An antibody Fv against an ACT domain, one swap after another

A proline in a loop marks one edge of the site, which spreads from there across strands bearing both hydrophobic and charged side chains. The target was an ACT domain-containing protein from Steroidobacteraceae, possibly just one domain of it. Every structure and outcome described here came from computational prediction, and none was measured.

Target sequence: MQVGNAAALRLKAVVEADPGALVRVLQFFQARNLIPRSVASERLGDEYLQIQIELDPTELADDGFRIVVSKINELPIVLAAVACD

Starting antibody Fv: VH: EVQLQESGPSLVKPSQTLSLTCSVTGDSIKKNVWSWIRKFPGNKLEYMGYIGSEEFQKYHPSLKSRISITRDTSKNQYYLQLNSVTTEDTATYYCARGKLSYWGQGTSVTVSS VL: DIVLTQSPATLSVTPGDSVSLSCRASQSVRNYLHWYQQKSHESPRLLIKYASTLHSGIPSRFSGSGSGTDFTLSINSVETEDFGMYFCQQDYDKVITFGGGTKLEIK

This is the structural model for those sequences.
Amino acid sequence: MQVGNAAALRLKAVVEADPGALVRVLQFFQARNLIPRSVASERLGDEYLQIQIELDPTELADDGFRIVVSKINELPIVLAAVACD
Amino acid sequence: EVQLQESGPSLVKPSQTLSLTCSVTGDSIKKNVWSWIRKFPGNKLEYMGYIGSEEFQKYHPSLKSRISITRDTSKNQYYLQLNSVTTEDTATYYCARGKLSYWGQGTSVTVSS
Amino acid sequence: DIVLTQSPATLSVTPGDSVSLSCRASQSVRNYLHWYQQKSHESPRLLIKYASTLHSGIPSRFSGSGSGTDFTLSINSVETEDFGMYFCQQDYDKVITFGGGTKLEIK
């Protein structure tokens, strides 16, 4: 059995609680032919959704990851997106 | 019922630090995004910044060098700290929840010698 | 920063009149434009979100319209409790801004 990678790339985002918000964020990974290691979302009050995404660091270089985070941040529905350790 | 209540000094001297508290009852500060807004004499509103979950804080660019927004989840409070104030910081200060859909009552702060 | 310009600065009306308040953005904010009411000695209250969606608990005499750069708040048959300040606010870009306000006062 394979042991999980301890050094994941992690993205956290706070977005508007809109039915299409999660899908719109995930489209950035679909466009790069990437399958996240994990995706989690939960409501943050009535008006926001908090999203956490983990990626395998062998699938995306650090500067490519920063570009994805920046593009997610540009969306009007996104309050904030950050790379986490 | 949710209530947001601002508290702090009503008078601060120039060059000092303004410190305000927003006390939240009826909701958990862990579960939302929390903002500070101020209204200057003459009815001009300025969005100052927010604190969300532990990694998310953002400030208006004009205030970035002297503003801090923090929280204490055990007290269900969040805070505004504004350094090096001048008379131009005289305003009514509001805390607010979410996409500014719920506001506190506001607290008047005068910066004067 | 996106500048929101509200007009008129003051609007004097008799209860029962219908009125429209204008907000113009210096660049497109799409529908990310929200309207607030503030009465004397009270905090702001959200009226309209996303240009035209009435916030919960707000009377149906309030309505909003517009997109892009030009927005209107309409009040059909002004009631005495409607007098006060009205502000528009945008959150299209990351620097949230407010308009200068329109004062609605009794004639």

Numbering runs sequentially along each chain. Antibody residues are always marked heavy or light, and unmarked residues belong to the target. A script chose the swaps, and each variant was built on the running best and compared with it.

The first variant carried heavy E55F in CDR-H2, where the glutamate formed a salt bridge with the target's Lys12. Computed scoring placed it about level with the running best, so the starting design stayed. The phenylalanine found no lasting contact, which suggested that this salt bridge was dispensable at that stage.

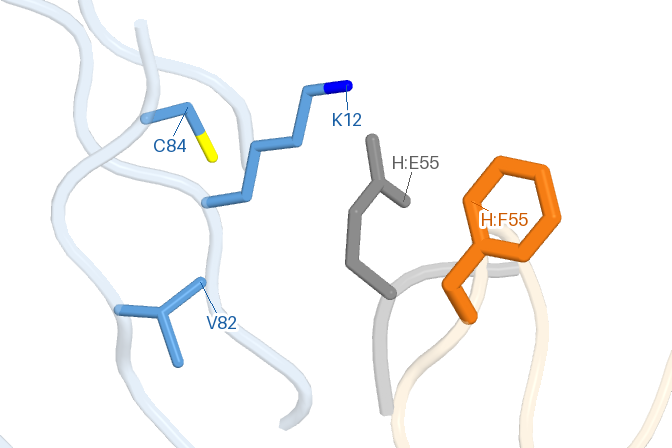
Heavy E55F with target Lys12, Val82 and Cys84; in the close-ups the old side chain is gray, the new one orange and the target's residues blue. Each close-up shows one of several predicted models, with close polar atoms joined by dashes; the text goes by what most predictions agree on, which may be fewer bonds.

Heavy K99R changed a CDR-H3 lysine that lay against Glu16, Glu47 and Tyr48, with a salt bridge to Glu16 and a backbone hydrogen bond to Glu47. The swap seemed to leave predicted affinity far lower. No reliable pose emerged. Arginine keeps the positive charge, so its broader, flat tip may have been a poor fit.

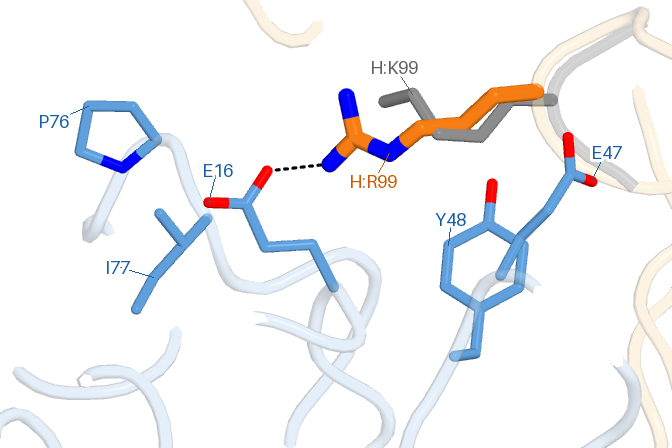
Heavy K99R with target Glu16, Glu47, Tyr48, Pro76 and Ile77.

Light Y32F removed the hydroxyl from a CDR-L1 tyrosine resting on Pro76. In the model, the antibody appeared no better or worse at binding, and the swap was not kept. Phenylalanine still met Pro76 and also touched Ile77. Aromatic rings stack well on proline, and the hydroxyl apparently added little.

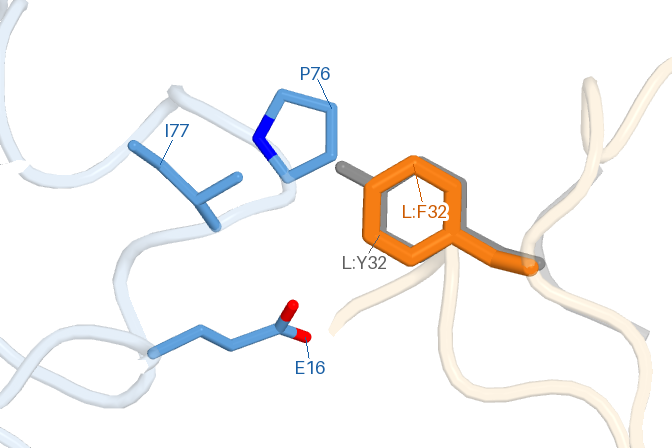
Light Y32F with target Glu16, Pro76 and Ile77.

Heavy K99G stripped away the lysine side chain that reached Glu16, Glu47 and Tyr48. The predicted consequence for complex formation was a large loss. The antibody could not be placed with confidence. Glycine offers neither charge nor packing surface, and it may also have loosened the loop.

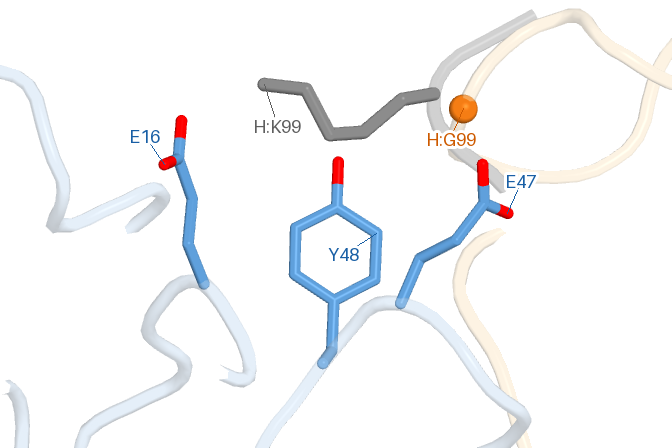
Heavy K99G overlaid on the earlier design's pose, with target Glu16, Glu47 and Tyr48.

Heavy E55D shortened the acid paired with Lys12 by one carbon. Computed scoring put it far below the running best, and its pose was uncertain. The contacts did not explain this, since phenylalanine had given up the same salt bridge at no evident cost.

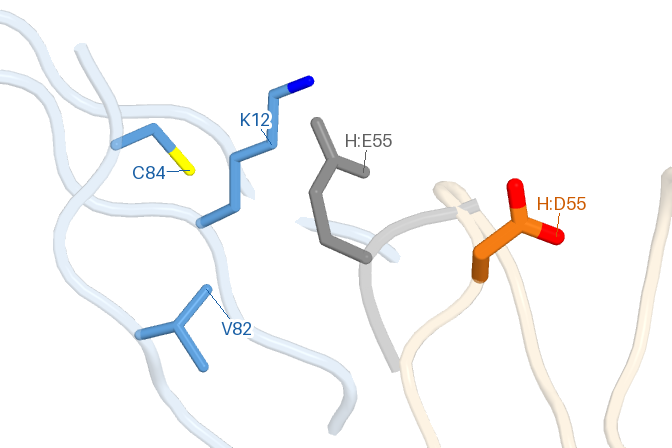
Heavy E55D overlaid on the earlier design's pose, with target Lys12, Val82 and Cys84.

Heavy G52V added a side chain at a CDR-H2 position that had no regular contact with the target. Predicted affinity came out higher, and this variant became the running best. Valine settled against Val14, probably covering hydrophobic strand surface that glycine had left open. Elsewhere, heavy Lys31 gained a salt bridge to Glu42, heavy Lys58 met Ala80 and light Lys94 leaned on Asn73, while heavy Glu55 lost its bridge to Lys12.

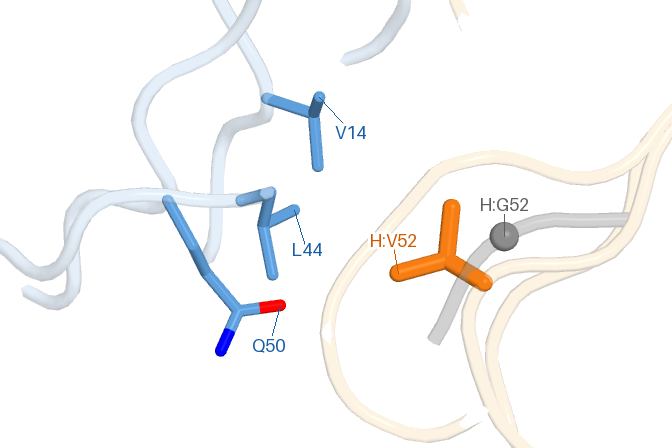
Heavy G52V with target Val14, Leu44 and Gln50.

The next variant combined heavy S101R with light Y32N. The CDR-H3 serine had hydrogen-bonded to Glu47, and the tyrosine had covered Pro76. In the model, the pair left the antibody worse at binding. Arginine made a salt bridge with Glu47, but asparagine lost hold of Pro76. The heavy Lys31 bridge also went, as did the packing of heavy Val33 on Leu79 and light Tyr50 on Glu16. Losing the ring may have outweighed the new charge pair, though neither swap was tested alone.

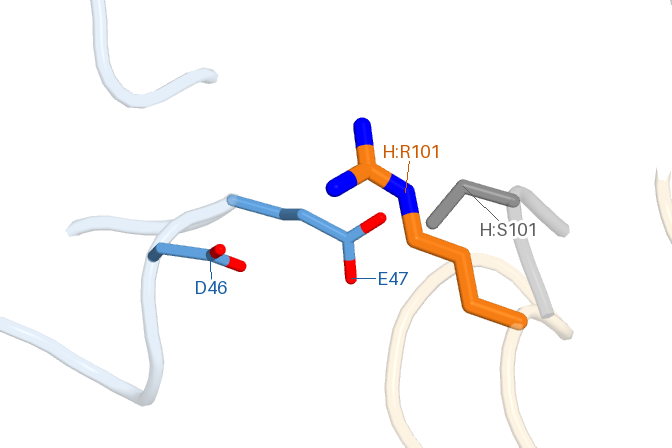
Heavy S101R with target Asp46 and Glu47.

Heavy F56I came together with heavy K99Y. The CDR-H2 phenylalanine had lain across Lys12, Val14, Ala80 and Val82, and the lysine against Glu16, Glu47 and Tyr48. The computed effect on complex formation was a large loss, with no dependable pose. Earlier results made the lysine swap the likelier cause, but this variant could not separate the two.

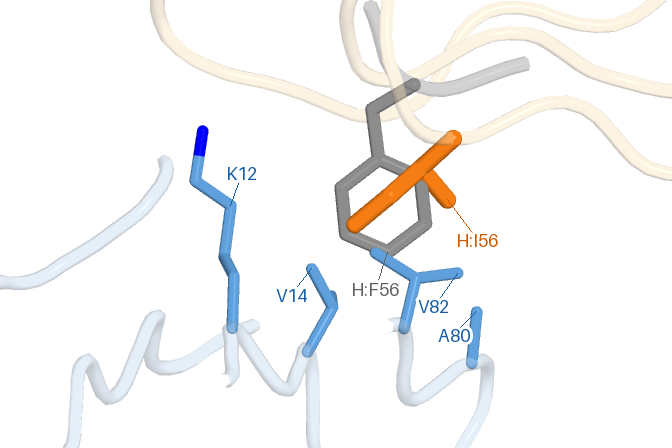
Heavy F56I with target Lys12, Val14, Ala80 and Val82.

Light Y32G and light D91N replaced the ring on Pro76 and a CDR-L3 aspartate that sat near the like-charged Glu16. The prediction placed this variant below the running best. Neither new residue kept a stable contact. Heavy Glu55 regained Lys12, but heavy Lys31 lost its salt bridge, heavy Ser101 its hydrogen bond and light Tyr50 its packing. Any relief of charge repulsion may have been masked by uncovering the proline.

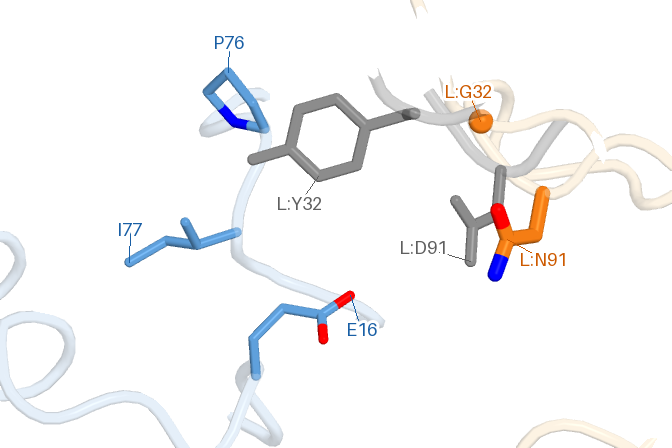
Light Y32G and light D91N with target Glu16, Pro76 and Ile77.

Heavy G98A and heavy S101G altered CDR-H3 on both sides of its lysine. The glycine had only grazed Glu47 and Tyr48, while the serine bonded to Glu47. Modelled affinity seemed far lower. Alanine reached Tyr48, heavy Tyr50 bonded to the Leu79 backbone and light Tyr32 touched Glu16. However, both heavy position 101 and heavy Lys99 lost their hydrogen bonds to Glu47, and the contacts with Glu42 from heavy Lys31 and Ala80 from heavy Lys58 vanished. Moving a glycine within so short a loop plausibly changed its shape.

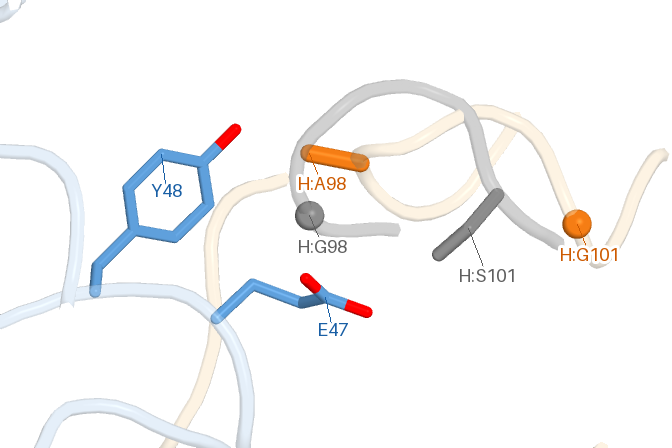
Heavy G98A and heavy S101G with target Glu47 and Tyr48.

Heavy F56I was then paired with light R30Q. The phenylalanine had covered Lys12, Val14, Ala80 and Val82, whereas the CDR-L1 arginine had merely brushed Pro76. In the model, the antibody appeared better at binding, and both swaps entered the running best. Isoleucine touched Lys12 and Val82, and glutamine made no persistent contact. Heavy Tyr50 gained a hydrogen bond to the Leu79 backbone and heavy Glu55 recovered Lys12, while heavy Lys31 let go of Glu42 and heavy Lys58 of Ala80. A smaller side chain may have let CDR-H2 settle differently, but the credit belonged to the pair.

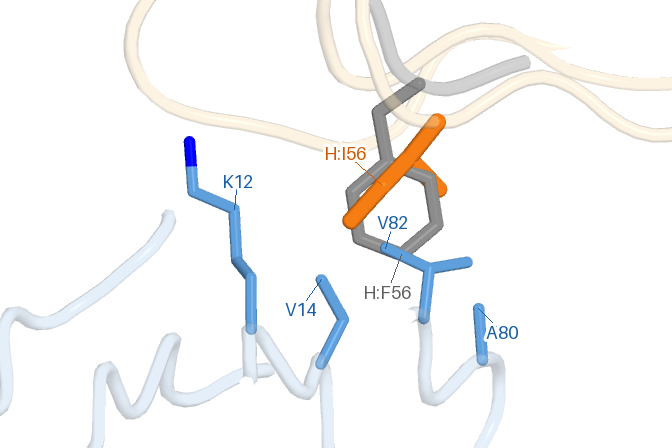
Heavy F56I with target Lys12, Val14, Ala80 and Val82.

Heavy Y50R replaced the CDR-H2 tyrosine that both rested on Leu79 and bonded to its backbone. The predicted result for complex formation was a large loss. Arginine still touched Leu79 and heavy Lys58 returned to Ala80, but the hydrogen bond was gone. A charged group beside a leucine may have been costly to shield from water.

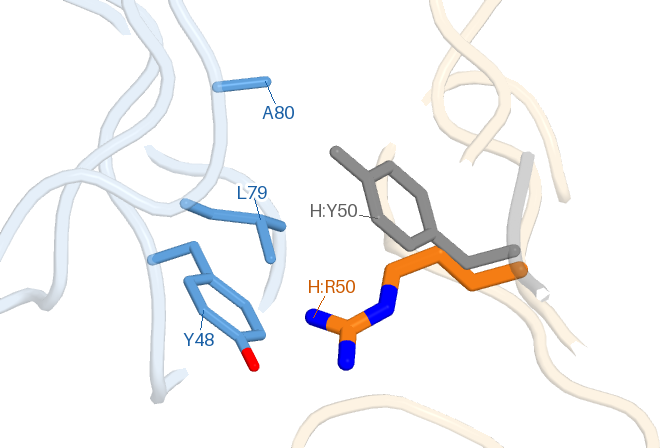
Heavy Y50R with target Tyr48, Leu79 and Ala80.

Heavy K99Y, this time alone, again replaced the lysine engaging Glu16, Glu47 and Tyr48. Computed scoring placed it far below the running best. Tyrosine kept the packing and backbone bond with Glu47 but lost Glu16 and Tyr48, and heavy Ser101 lost its hydrogen bond. Taken with arginine and glycine, this suggested that the position needed lysine's slender shape as well as its charge.

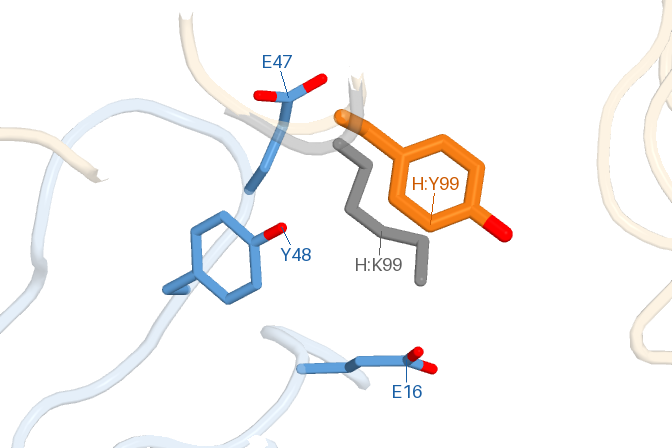
Heavy K99Y with target Glu16, Glu47 and Tyr48.

Heavy Y50L put an aliphatic side chain in place of the tyrosine that packed and bonded at Leu79. Predicted affinity seemed to stay about where it was, and the tyrosine was retained. Leucine preserved the packing, while heavy Lys58 took up a hydrogen bond to the Leu79 backbone. The tyrosine's bond thus looked replaceable, which pointed toward charge as the trouble with arginine.

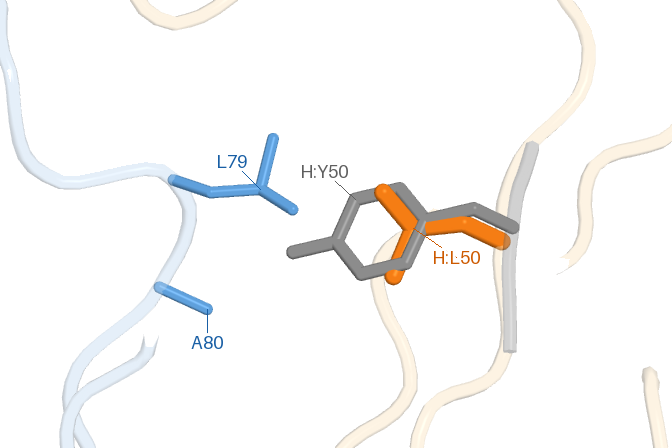
Heavy Y50L with target Leu79 and Ala80.

Heavy N32D made an acid of a CDR-H1 asparagine in only faint contact with Leu44, Gly45 and Tyr48. In the model, this left the antibody worse at binding. Aspartate packed against Gly45 and light Tyr32 added Ile77, so the contacts gave no clear reason. Repulsion from the loop carrying Asp46 and Glu47 was one possibility.

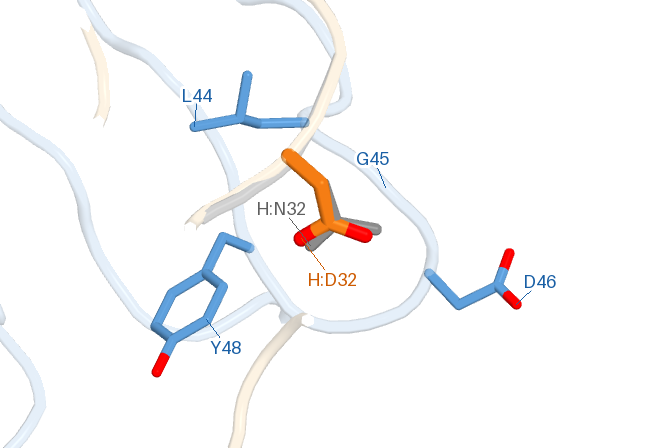
Heavy N32D with target Leu44, Gly45, Asp46 and Tyr48.

Heavy S53D placed an acid in CDR-H2, where serine had held no consistent contact. The predicted consequence for complex formation was a gain, and the variant became the running best. Aspartate formed a salt bridge with Lys12. Heavy Glu55 kept its own bridge there, added one to Arg10 and touched Cys84. Two acids probably complemented this basic patch better than one.

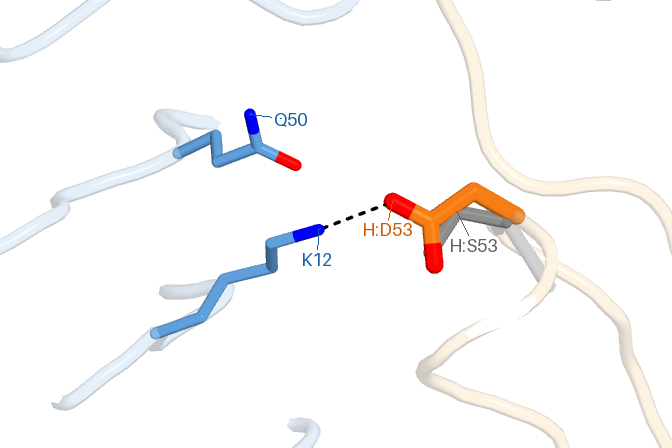
Heavy S53D with target Lys12 and Gln50.

Heavy E55P removed the glutamate that now bridged Arg10 and Lys12 and lay against Cys84. Computed scoring put it below the running best. Proline only skimmed Lys12 and Val82, although heavy Ile56 reached Val14. The glutamate had more to lose than when phenylalanine replaced it, and proline may also have strained the loop.

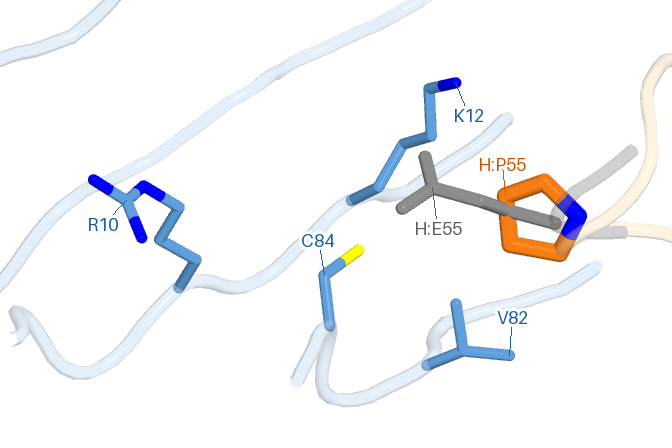
Heavy E55P with target Arg10, Lys12, Val82 and Cys84.

Heavy V52R and heavy E55I together replaced the valine on Val14 and the glutamate at Arg10, Lys12 and Cys84. Predicted affinity seemed far lower, and no convincing pose was found. A bulky cation at a hydrophobic contact and an acid removed from the basic patch could each have contributed.

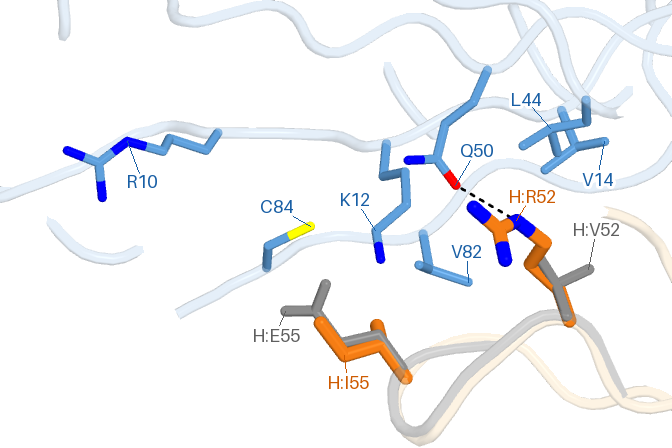
Heavy V52R and heavy E55I with target Arg10, Lys12, Val14, Leu44, Gln50, Val82 and Cys84.

The overall best design carried heavy G52V, S53D and F56I with light R30Q. It was predicted to bind far better than the start, and its modelled interface was confident.

Final sequence: VH: EVQLQESGPSLVKPSQTLSLTCSVTGDSIKKNVWSWIRKFPGNKLEYMGYIVDEEIQKYHPSLKSRISITRDTSKNQYYLQLNSVTTEDTATYYCARGKLSYWGQGTSVTVSS VL: DIVLTQSPATLSVTPGDSVSLSCRASQSVQNYLHWYQQKSHESPRLLIKYASTLHSGIPSRFSGSGSGTDFTLSINSVETEDFGMYFCQQDYDKVITFGGGTKLEIK

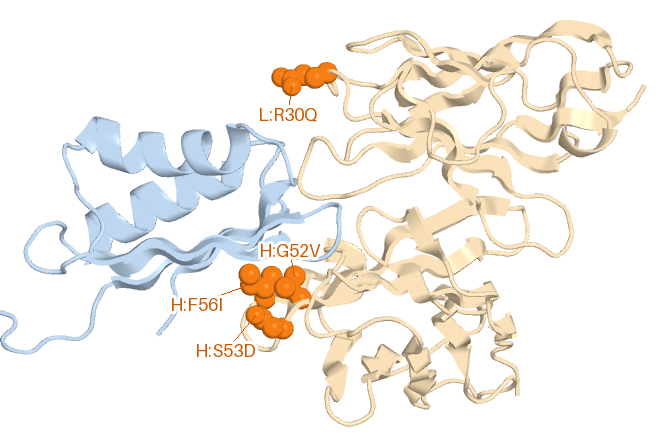
The whole final complex, with the target pale blue, the antibody pale orange and the side chains that differ from the start as orange spheres.

The predictions favored, above all, lysine at heavy 99, set against Glu16, Glu47 and Tyr48, with heavy Ser101 bonding to Glu47 beside it. On the strands they favored hydrophobic side chains: valine at heavy 52 for Val14, tyrosine or leucine at heavy 50 for Leu79, and isoleucine at heavy 56 for Val82, though that gain was shared with light R30Q. Arg10 and Lys12 were best met by aspartate at heavy 53 and glutamate at heavy 55. Pro76 appeared to want an aromatic ring at light 32. Heavy Lys31, heavy Val33, light Tyr50, light Tyr92 and light Lys94 also made contacts but were never varied.

The predictions argued against replacing heavy Lys99, even with arginine, and against arginine at heavy 50, aspartate at heavy 32, and aspartate or proline at heavy 55. On evidence from paired swaps only, they also disfavored shifting the CDR-H3 glycine, shrinking light 32 and putting arginine at heavy 52. The two single swaps that improved predicted binding each gave a previously idle CDR-H2 position a side chain matched to the target residue facing it.